The target is the antitoxin Xre/MbcA/ParS-like toxin-binding domain-containing protein from Bacteria: MSALLTEAQRVHDARHLSDRLIAEATGAAPSTARDWLAGRSVPTGSRADRLIELVEITDRLARVMDPEYIPIWLSRPLEVLDDDKPIERLAQGDYRSVAQLIGEIEYGVT

The starting binder is a nanobody, numbered here sequentially from its first residue: QVQLVESGGGLVQPGGSLRLSCAASGFTFGDYFMYWVRQAPGKGPEWLSHMSAGGSNAKYTDSVKGRFTISRDNAKNTLYLQMNSLKPDDTAVYYCVAKDIFQVLKSYWGQGTQVTVSS

Predicted complex (target, then binder):
């Protein structure tokens, strides 16, 4: 099984990321995300890039919140993102703005 | 309205221990990333430790690692800092700080509690 699919399964199971959230972050249908999670297919191109970025963001989020908060945070419109959801920014390839917010939570007190 | 009230500071001899408490009200405590910050006279604020929303992860600055322990009791809406092996250099006002993980740029500060480590 590819390393990327192993990571996707890990964040699905350990970080509460549903197939629908994985699909949304990657621009795929939910059935395609389920195929990835079952090992029936492998994402390529931009979908693979978005999945790598989602895994990295999810691991960063685990440093600042308990796992049950992660899907909620990703799905909530945030004023600091002009009311976009973090998951929508990830789907657009805007990894940087989401990573910057997580850094602001973790390090932005001083 | 958000309120943080620190307590547990005081005068202690070098090598001693203190436990600081931060009582929180006016918000859903579990949604907040929490910090301890201190400020010594004539110096800028120094981050000491933080704890994730919900309490599963903690991190420490090198100068307190192994001596200080952050913890939270979400049922009591309270953050703690256990301080052991205190040194004169730990003398400062200690602040509890909360950051809403959903609003991100907004931080709330307590009034501070004085810790003095002296012979």
């Amino acid at each position: 099984m590819s390393a990327l699919l192993t990571e996707a399964q890990r964040v699905h199971d350990a970080r509460h990321l549903s197939d629908r959230l994985i699909a949304e972050a990657t621009g795929a249908a939910p059935s395609t995300a389920r195929d990835w999670l079952a090992g029936r297919s492998v994402p390529t191109g931009s979908r693979a890039d978005r999945l790598i970025e989602l895994v990295e963001i999810t691991d960063r989020l685990a440093r600042v919140m308990d796992p049950e908060y992660i899907p909620i945070w990703l799905s909530r419109p945030l004023e600091v993102l002009d009311d976009d959801k973090p998951i929508e920014r990830l789907a657009q390839g805007d990894y940087r703005s989401v990573a910057q917010l997580i850094g602001e939570i973790e390090y932005g007190v001083t | 309205q958000v309120q943080l009230v620190e307590s547990g500071g005081g005068l202690v001899q070098p090598g001693g221990s203190l436990r600081l408490s931060c009582a929180a009200s006016g918000f859903t405590f579990g949604d907040y990333f929490m910090y301890w910050v201190r400020q010594a006279p004539g110096k800028g604020p120094e981050w000491l430790s933080h704890m994730s929303a919900g309490g599963s992860n903690a991190k420490y600055t090198d100068s307190v690692k192994g001596r200080f322990t952050i913890s939270r009791d979400n049922a009591k809406n309270t953050l703690y800092l256990q301080m052991n092996s205190l040194k004169p250099d730990d003398t400062a006002v200690y602040y509890c700080v909360a950051k809403d993980i959903f609003q991100v740029l907004k931080s709330y500060w307590g009034q501070g509690t004085q810790v003095t480590v002296s012979s």

Every structure and every outcome described below was computed, not measured in a laboratory.

The first candidate carried the mutation V104→P in CDR3. In the starting nanobody, which served as the first working design, V104 packed against the target's L101, E104 and I105. With proline there, predicted binding was stronger, so V104→P was carried forward. P104 kept its contacts with the target's L101 and I105 but gave up the one with E104, while the binder's I101 gained a contact with the target's W73. These shifts are small and don't fully explain the gain, though a nonpolar residue does suit nonpolar L101 and I105.

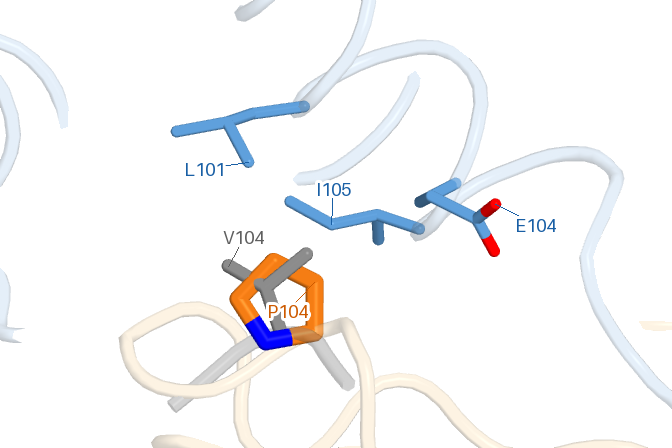
V104→P on the nanobody, with the old side chain in gray, the new one in orange and the target's L101, E104 and I105 in blue. Only one of the repeated predictions is pictured each time, with dashes for its possible hydrogen bonds; only those that persist from model to model count as bonds in the text.

The next candidate combined two mutations, S52→D in CDR2 and P104→N in CDR3. S52 had packed on the target's V64, and P104 on the target's L101 and I105. The modelled interaction became much weaker, and the working design stayed as it was. D52 now sat near the target's D66, where two negative charges would be expected to repel. N104 had left L101 and I105 for the target's E79, and the binder's A53 lost its contacts with V64, M65 and D66. Because the mutations came together, the damage can't be assigned to either one.

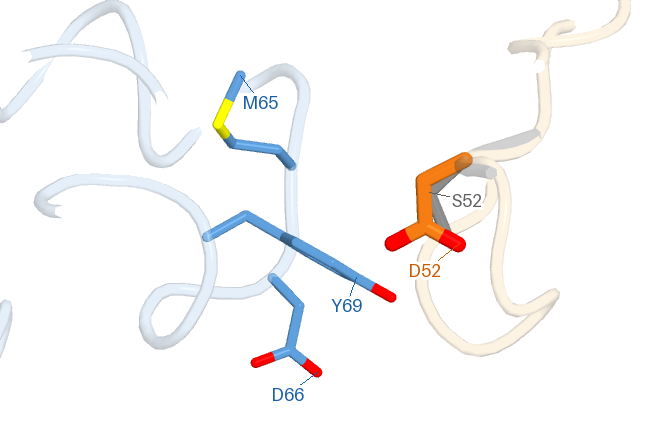
S52→D near the target's M65, D66 and Y69, with the old binder laid onto the new pose.

K99→W came next, also in CDR3. K99's side chain hydrogen-bonded to the backbone of the target's E104 and G108, formed a salt bridge with E104 and packed on G108. Predicted affinity decreased sharply, and the mutation was dropped. The model gave no reliable placement for W99, so its new contacts can't be read. A likely factor is that tryptophan, though large, has no positive charge to offer E104.

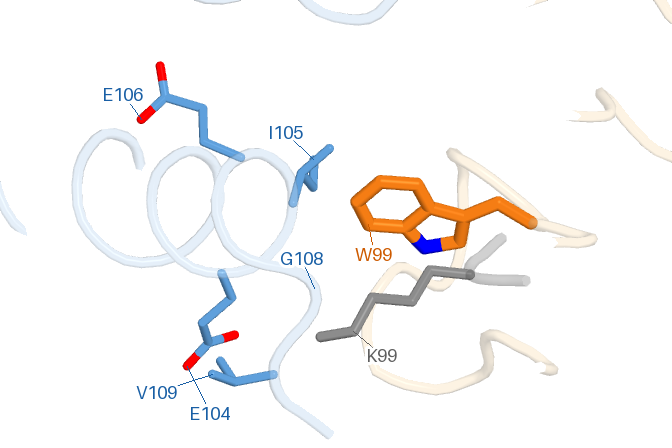
K99→W, with the target's E104, I105, E106, G108 and V109.

Another candidate replaced a CDR3 aromatic with an acid: F102→E. F102 had packed on the target's W73, R76 and L78. The predicted effect was strongly negative, and phenylalanine was kept. Yet E102 was not short of partners: it formed a salt bridge with the target's R76, hydrogen-bonded to Y69 and still touched L78. What it lost was the contact with W73, and elsewhere the binder's G30 and A53 lost hydrogen bonds. The likely reason is that a charged side chain is a poor substitute for an aromatic one in a largely nonpolar setting, even with an arginine close by.

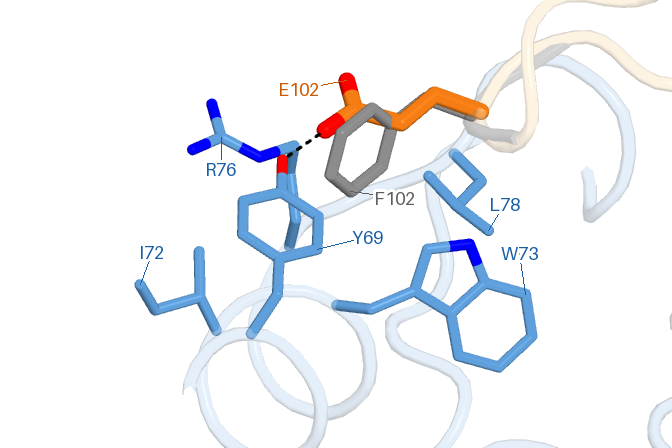
F102→E, with the target's Y69, I72, W73, R76 and L78.

Attention then moved to CDR2 with A53→P. A53 made backbone-to-backbone hydrogen bonds with the target's V64 and D66 and packed on M65. Predicted binding was about the same, so alanine stayed. P53 packed on the target's Y69 instead, but the backbone hydrogen bonds and the M65 contact were gone, as was the contact between the binder's S52 and V64. The new contact may roughly have offset the lost ones.

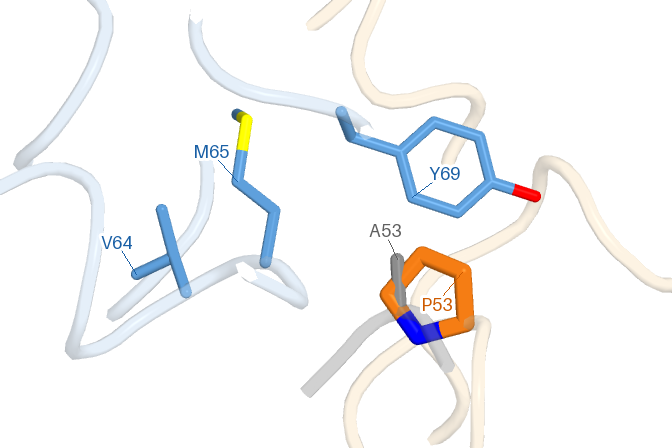
A53→P, with the target's V64, M65 and Y69.

K99 was tested again, this time as K99→N. The lysine was still linked to the target's E104 by a salt bridge and to the backbone of E104 and G108 by hydrogen bonds. This mutation, too, was predicted to weaken binding greatly, and it was not kept. N99 held on to the hydrogen bond with the backbone of E104 but lost the salt bridge and the link to G108. Asparagine is shorter than lysine and uncharged, which probably accounts for part of the loss. The binder's A53 and S56 also lost contacts with the target's M65 and D66.

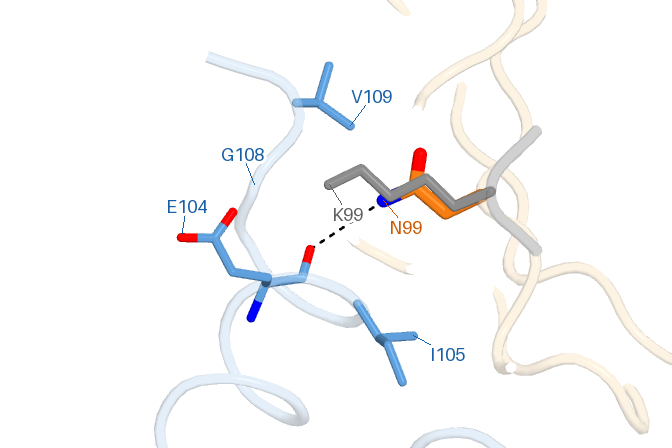
K99→N, with the target's E104, I105, G108 and V109.

In CDR1, D31→Q altered a residue that had only marginal contact with the target's Y69. The modelled interaction was essentially unchanged, and aspartate remained. Q31 packed on Y69, and so did the binder's F102, but G30 lost its backbone hydrogen bond to Y69 and A53 lost contacts with the target's M65 and D66. Gains and losses seem to have balanced at this edge of the interface.

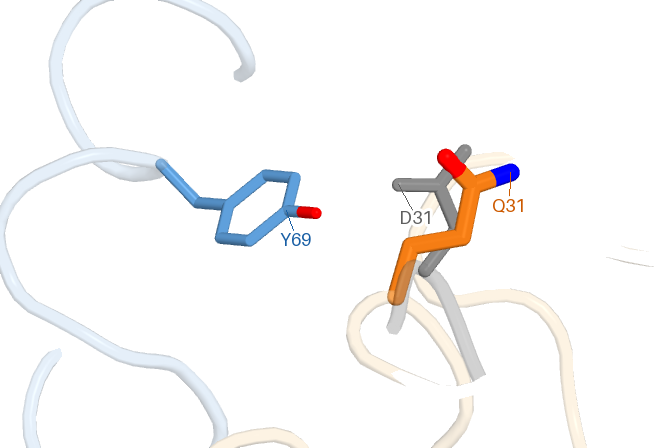
D31→Q beside the target's Y69.

F33→K, also in CDR1, put a positive charge where F33 had packed on the target's V64, I105 and E106. Predicted binding was weaker, and F33 was retained. K33 still touched V64 and I105, and the binder's S52 gained a hydrogen bond to the target's D66. However, K99 lost its salt bridge with E104 and its hydrogen bonds to the backbone of E104 and G108. A charged side chain is probably a poor match for V64 and I105, and the loss of K99's contacts may have added to the cost.

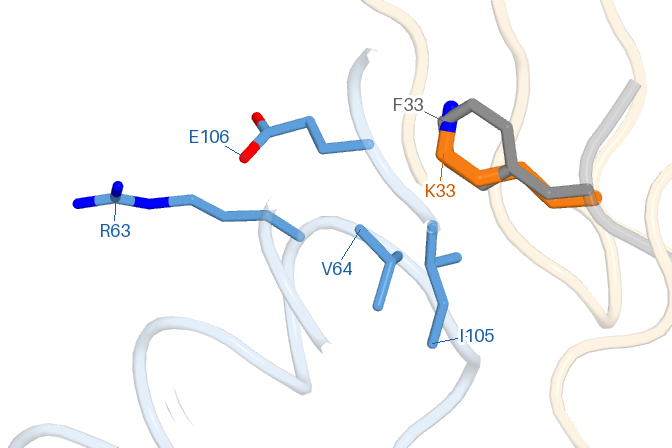
F33→K, with the target's R63, V64, I105 and E106.

A paired candidate brought A53→L in CDR2 and I101→L in CDR3. A53 had its backbone hydrogen bonds with the target's V64 and D66 and its contact with M65. I101 packed on the target's M65, Y69, W73 and I105, and its backbone hydrogen-bonded to W73. Together the two mutations lowered predicted affinity, and neither was adopted. L53 touched only Y69, while L101 kept the backbone hydrogen bond but no longer packed on Y69 or W73. Leucine is as greasy as isoleucine, so shape may matter at 101, but the pairing leaves that unproven.

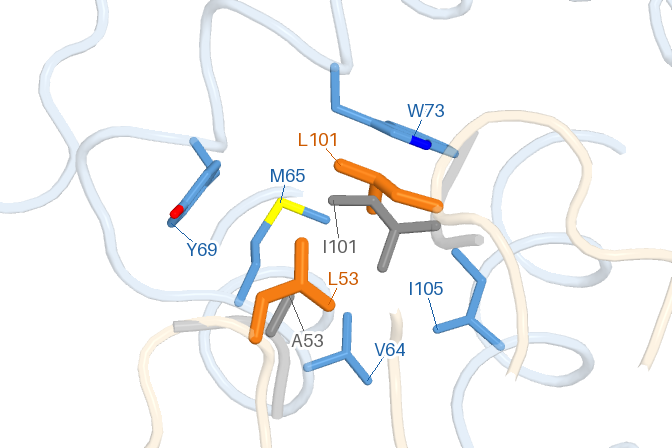
I101→L and A53→L, with the target's V64, M65, Y69, W73 and I105.

The next pair was F33→Y and I101→F. F33 packed on the target's V64, I105 and E106, and I101 had the same contacts as before. The predicted effect was negative and large, so the working design was unchanged. Y33 lost the E106 contact, and F101 lost its packing on W73 while keeping the backbone hydrogen bond there. The binder's A53 also lost its contacts with V64, M65 and D66. Both new side chains are bulkier than the old ones, which may have disturbed the fit, but their effects can't be separated.

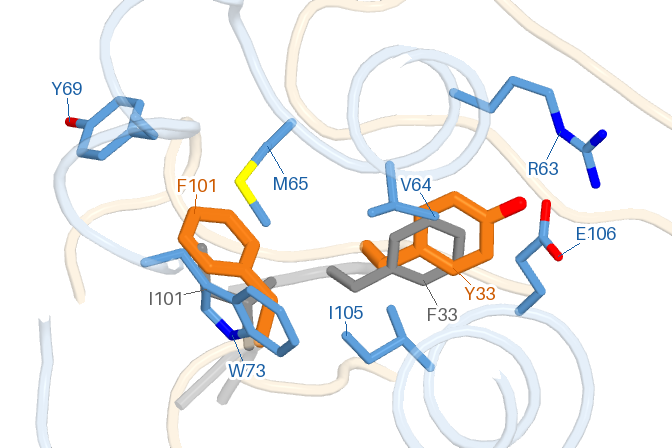
I101→F and F33→Y, with the target's R63, V64, M65, Y69, W73, I105 and E106.

Y35→D changed a CDR1 tyrosine whose side chain hydrogen-bonded to the backbone of the target's I105 and packed on V109. Predicted binding was far weaker, and tyrosine stayed. The model could not place D35 reliably, so there are no new contacts to compare. Aspartate is smaller, has no aromatic ring and carries a negative charge, making it an unlikely replacement beside V109 and close to the target's E104 and E106.

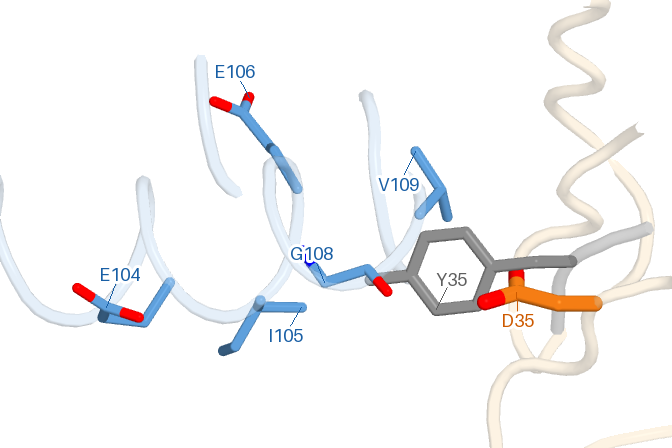
Y35→D, with the target's E104, I105, E106, G108 and V109.

Two CDR1 mutations then arrived together, G30→T and F33→I. G30 made a backbone hydrogen bond to the target's Y69, and F33 packed on V64, I105 and E106. This pair was predicted to strengthen binding, and both mutations joined V104→P in the working design. T30 kept the backbone hydrogen bond and added one from its side chain to Y69. I33 still packed on V64 and I105, and the binder's H50 gained a hydrogen bond to the backbone of the target's R63. The extra polar contact at 30 and a compact nonpolar side chain at 33 both fit the result, but the split between them is unknown.

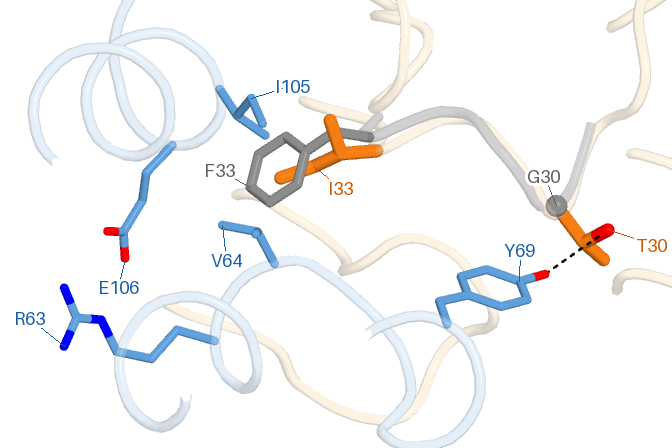
F33→I and G30→T, with the target's R63, V64, Y69, I105 and E106.

On this updated background, D31→E lengthened the side chain that had only grazed the target's Y69. The predicted change was negligible, and aspartate stayed. E31 did pack on Y69, but the binder's A53 lost its own contact with that residue. One contact appears simply to have replaced another.

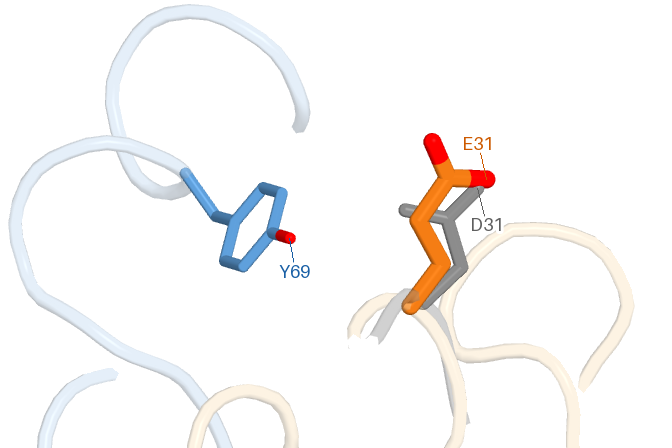
D31→E beside the target's Y69.

The following candidate paired S56→V in CDR2 with K99→I in CDR3. S56 hydrogen-bonded to the target's D66 through both backbone and side chain, and K99 had its salt bridge with E104 and hydrogen bonds to the backbone of E104 and G108. The modelled interaction got weaker, and both original residues were kept. V56 retained the backbone hydrogen bond to D66 but not the side-chain one, and I99 packed on G108 without any link to E104. Each mutation swapped a polar or charged side chain for a greasy one and lost polar contacts, so either could have contributed.

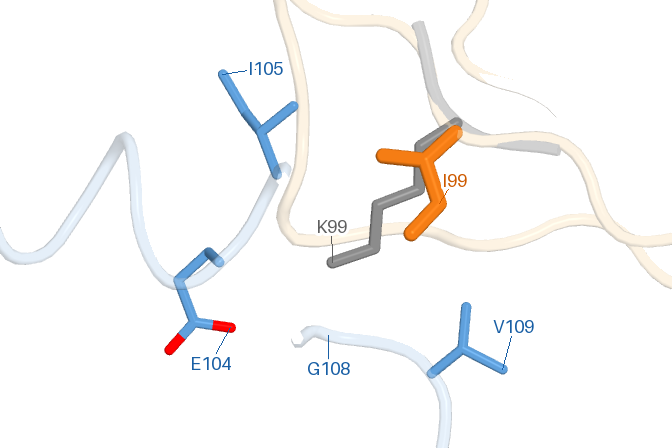
K99→I, with the target's E104, I105, G108 and V109.

A53→P was then tried again, now alongside T30, I33 and P104. A53 made backbone hydrogen bonds with the target's V64 and D66 and packed on M65 and Y69. This time predicted affinity increased, and P53 was carried forward. It gave up the backbone hydrogen bonds but packed on both M65 and Y69, whereas in the earlier background it had reached only Y69. The binder's S52 and G54 also gained hydrogen bonds to D66. These contacts may explain the different outcome, which suggests that the value of proline here depends on its surroundings.

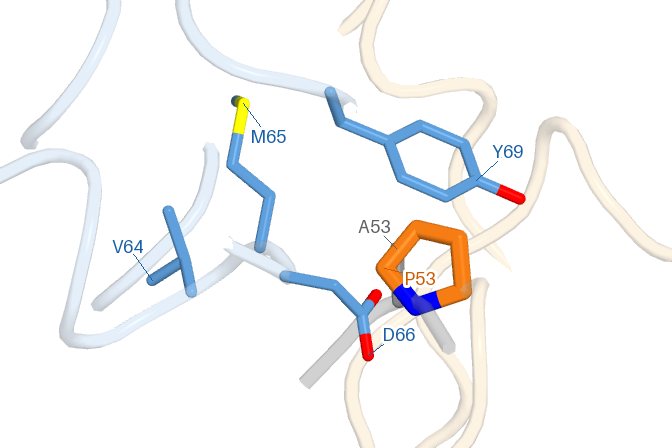
A53→P in the updated working design, with the target's V64, M65, D66 and Y69.

Next, P53→Y and P104→Y were introduced together. P53 packed on the target's M65 and Y69, and P104 on I105. Predicted binding became much weaker, so both prolines stayed. Y53 kept its contacts with M65 and Y69 and even regained backbone hydrogen bonds with V64 and D66. Y104, however, moved from I105 to the target's E79, while the binder's I33 lost I105 and T30 lost its backbone hydrogen bond to Y69. The bulk of two tyrosines may have upset the neighboring contacts, but the pair can't be untangled.

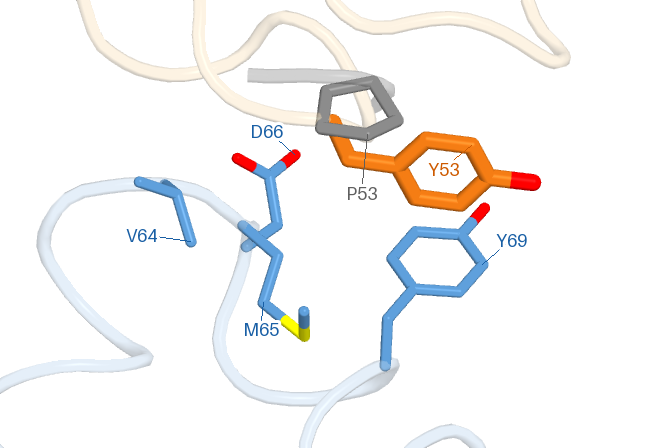
P53→Y, with the target's V64, M65, D66 and Y69.

F102→E was also repeated in the updated design, where F102 packed on the target's I72, W73, R76 and L78. Again it was predicted to weaken binding severely, and F102 was kept. E102 once more formed a salt bridge with R76 and a hydrogen bond to Y69, but it lost I72 and W73. The same inference holds: one salt bridge probably doesn't repay the loss of an aromatic side chain here.

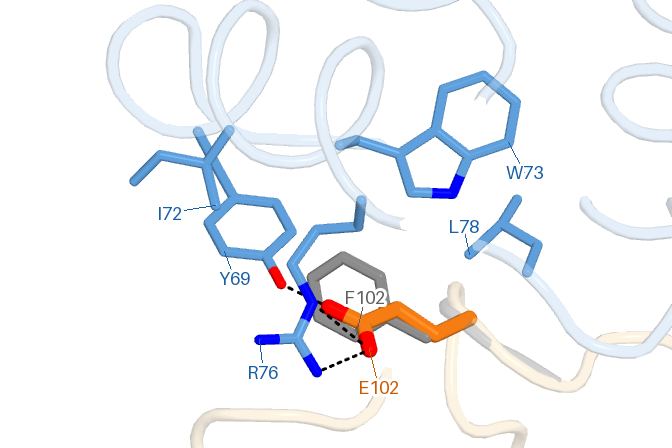
F102→E in the updated working design, with the target's Y69, I72, W73, R76 and L78.

The best design overall is therefore the one carrying G30→T, F33→I, A53→P and V104→P, with predicted binding far stronger than that of the starting nanobody: QVQLVESGGGLVQPGGSLRLSCAASGFTFTDYIMYWVRQAPGKGPEWLSHMSPGGSNAKYTDSVKGRFTISRDNAKNTLYLQMNSLKPDDTAVYYCVAKDIFQPLKSYWGQGTQVTVSS

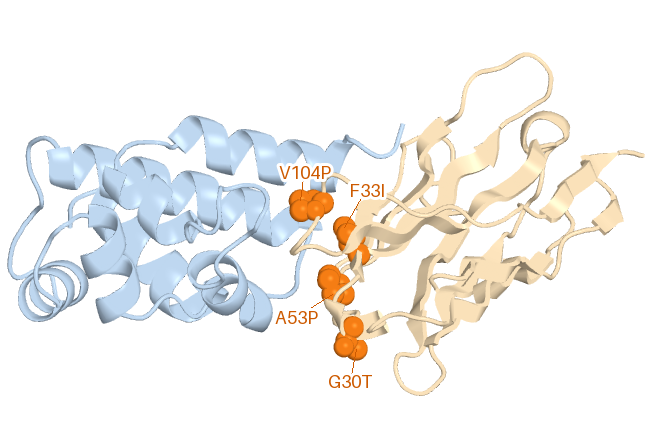
The whole final complex, with the target in pale blue, the binder in pale orange and the side chains that differ from the start as orange spheres.

What do the predictions favor against this target? Most clearly, an aromatic side chain at 102, against the target's I72, W73, R76 and L78. Glutamate failed there in two backgrounds despite its salt bridge with R76. They also favor tyrosine at 35, beside I105 and V109, though only aspartate was tested against it.

At 99, lysine outperformed tryptophan and asparagine, and isoleucine did no better in a pair. A long, positively charged side chain near E104 looks like the safe choice, although in the final model K99 only packs on V109, so its exact role is uncertain.

Position 33 faces V64 and I105 and seems to want a nonpolar side chain. Isoleucine came with a gain, shared with T30, while lysine was worse. At 101, isoleucine is worth keeping against M65, Y69 and W73, since leucine and phenylalanine both appeared in weaker pairs.

Proline is favored at 104, near I105, and at 53, near M65 and Y69, but at 53 it helped only once the other changes were in place. Larger residues at 53 appeared only in losing pairs. Around D66, hydrogen-bonding residues such as S52 and S56 look suitable, and adding a negative charge looks risky, though that evidence also comes from pairs. Position 31 seems tolerant, with little to gain from the changes tried.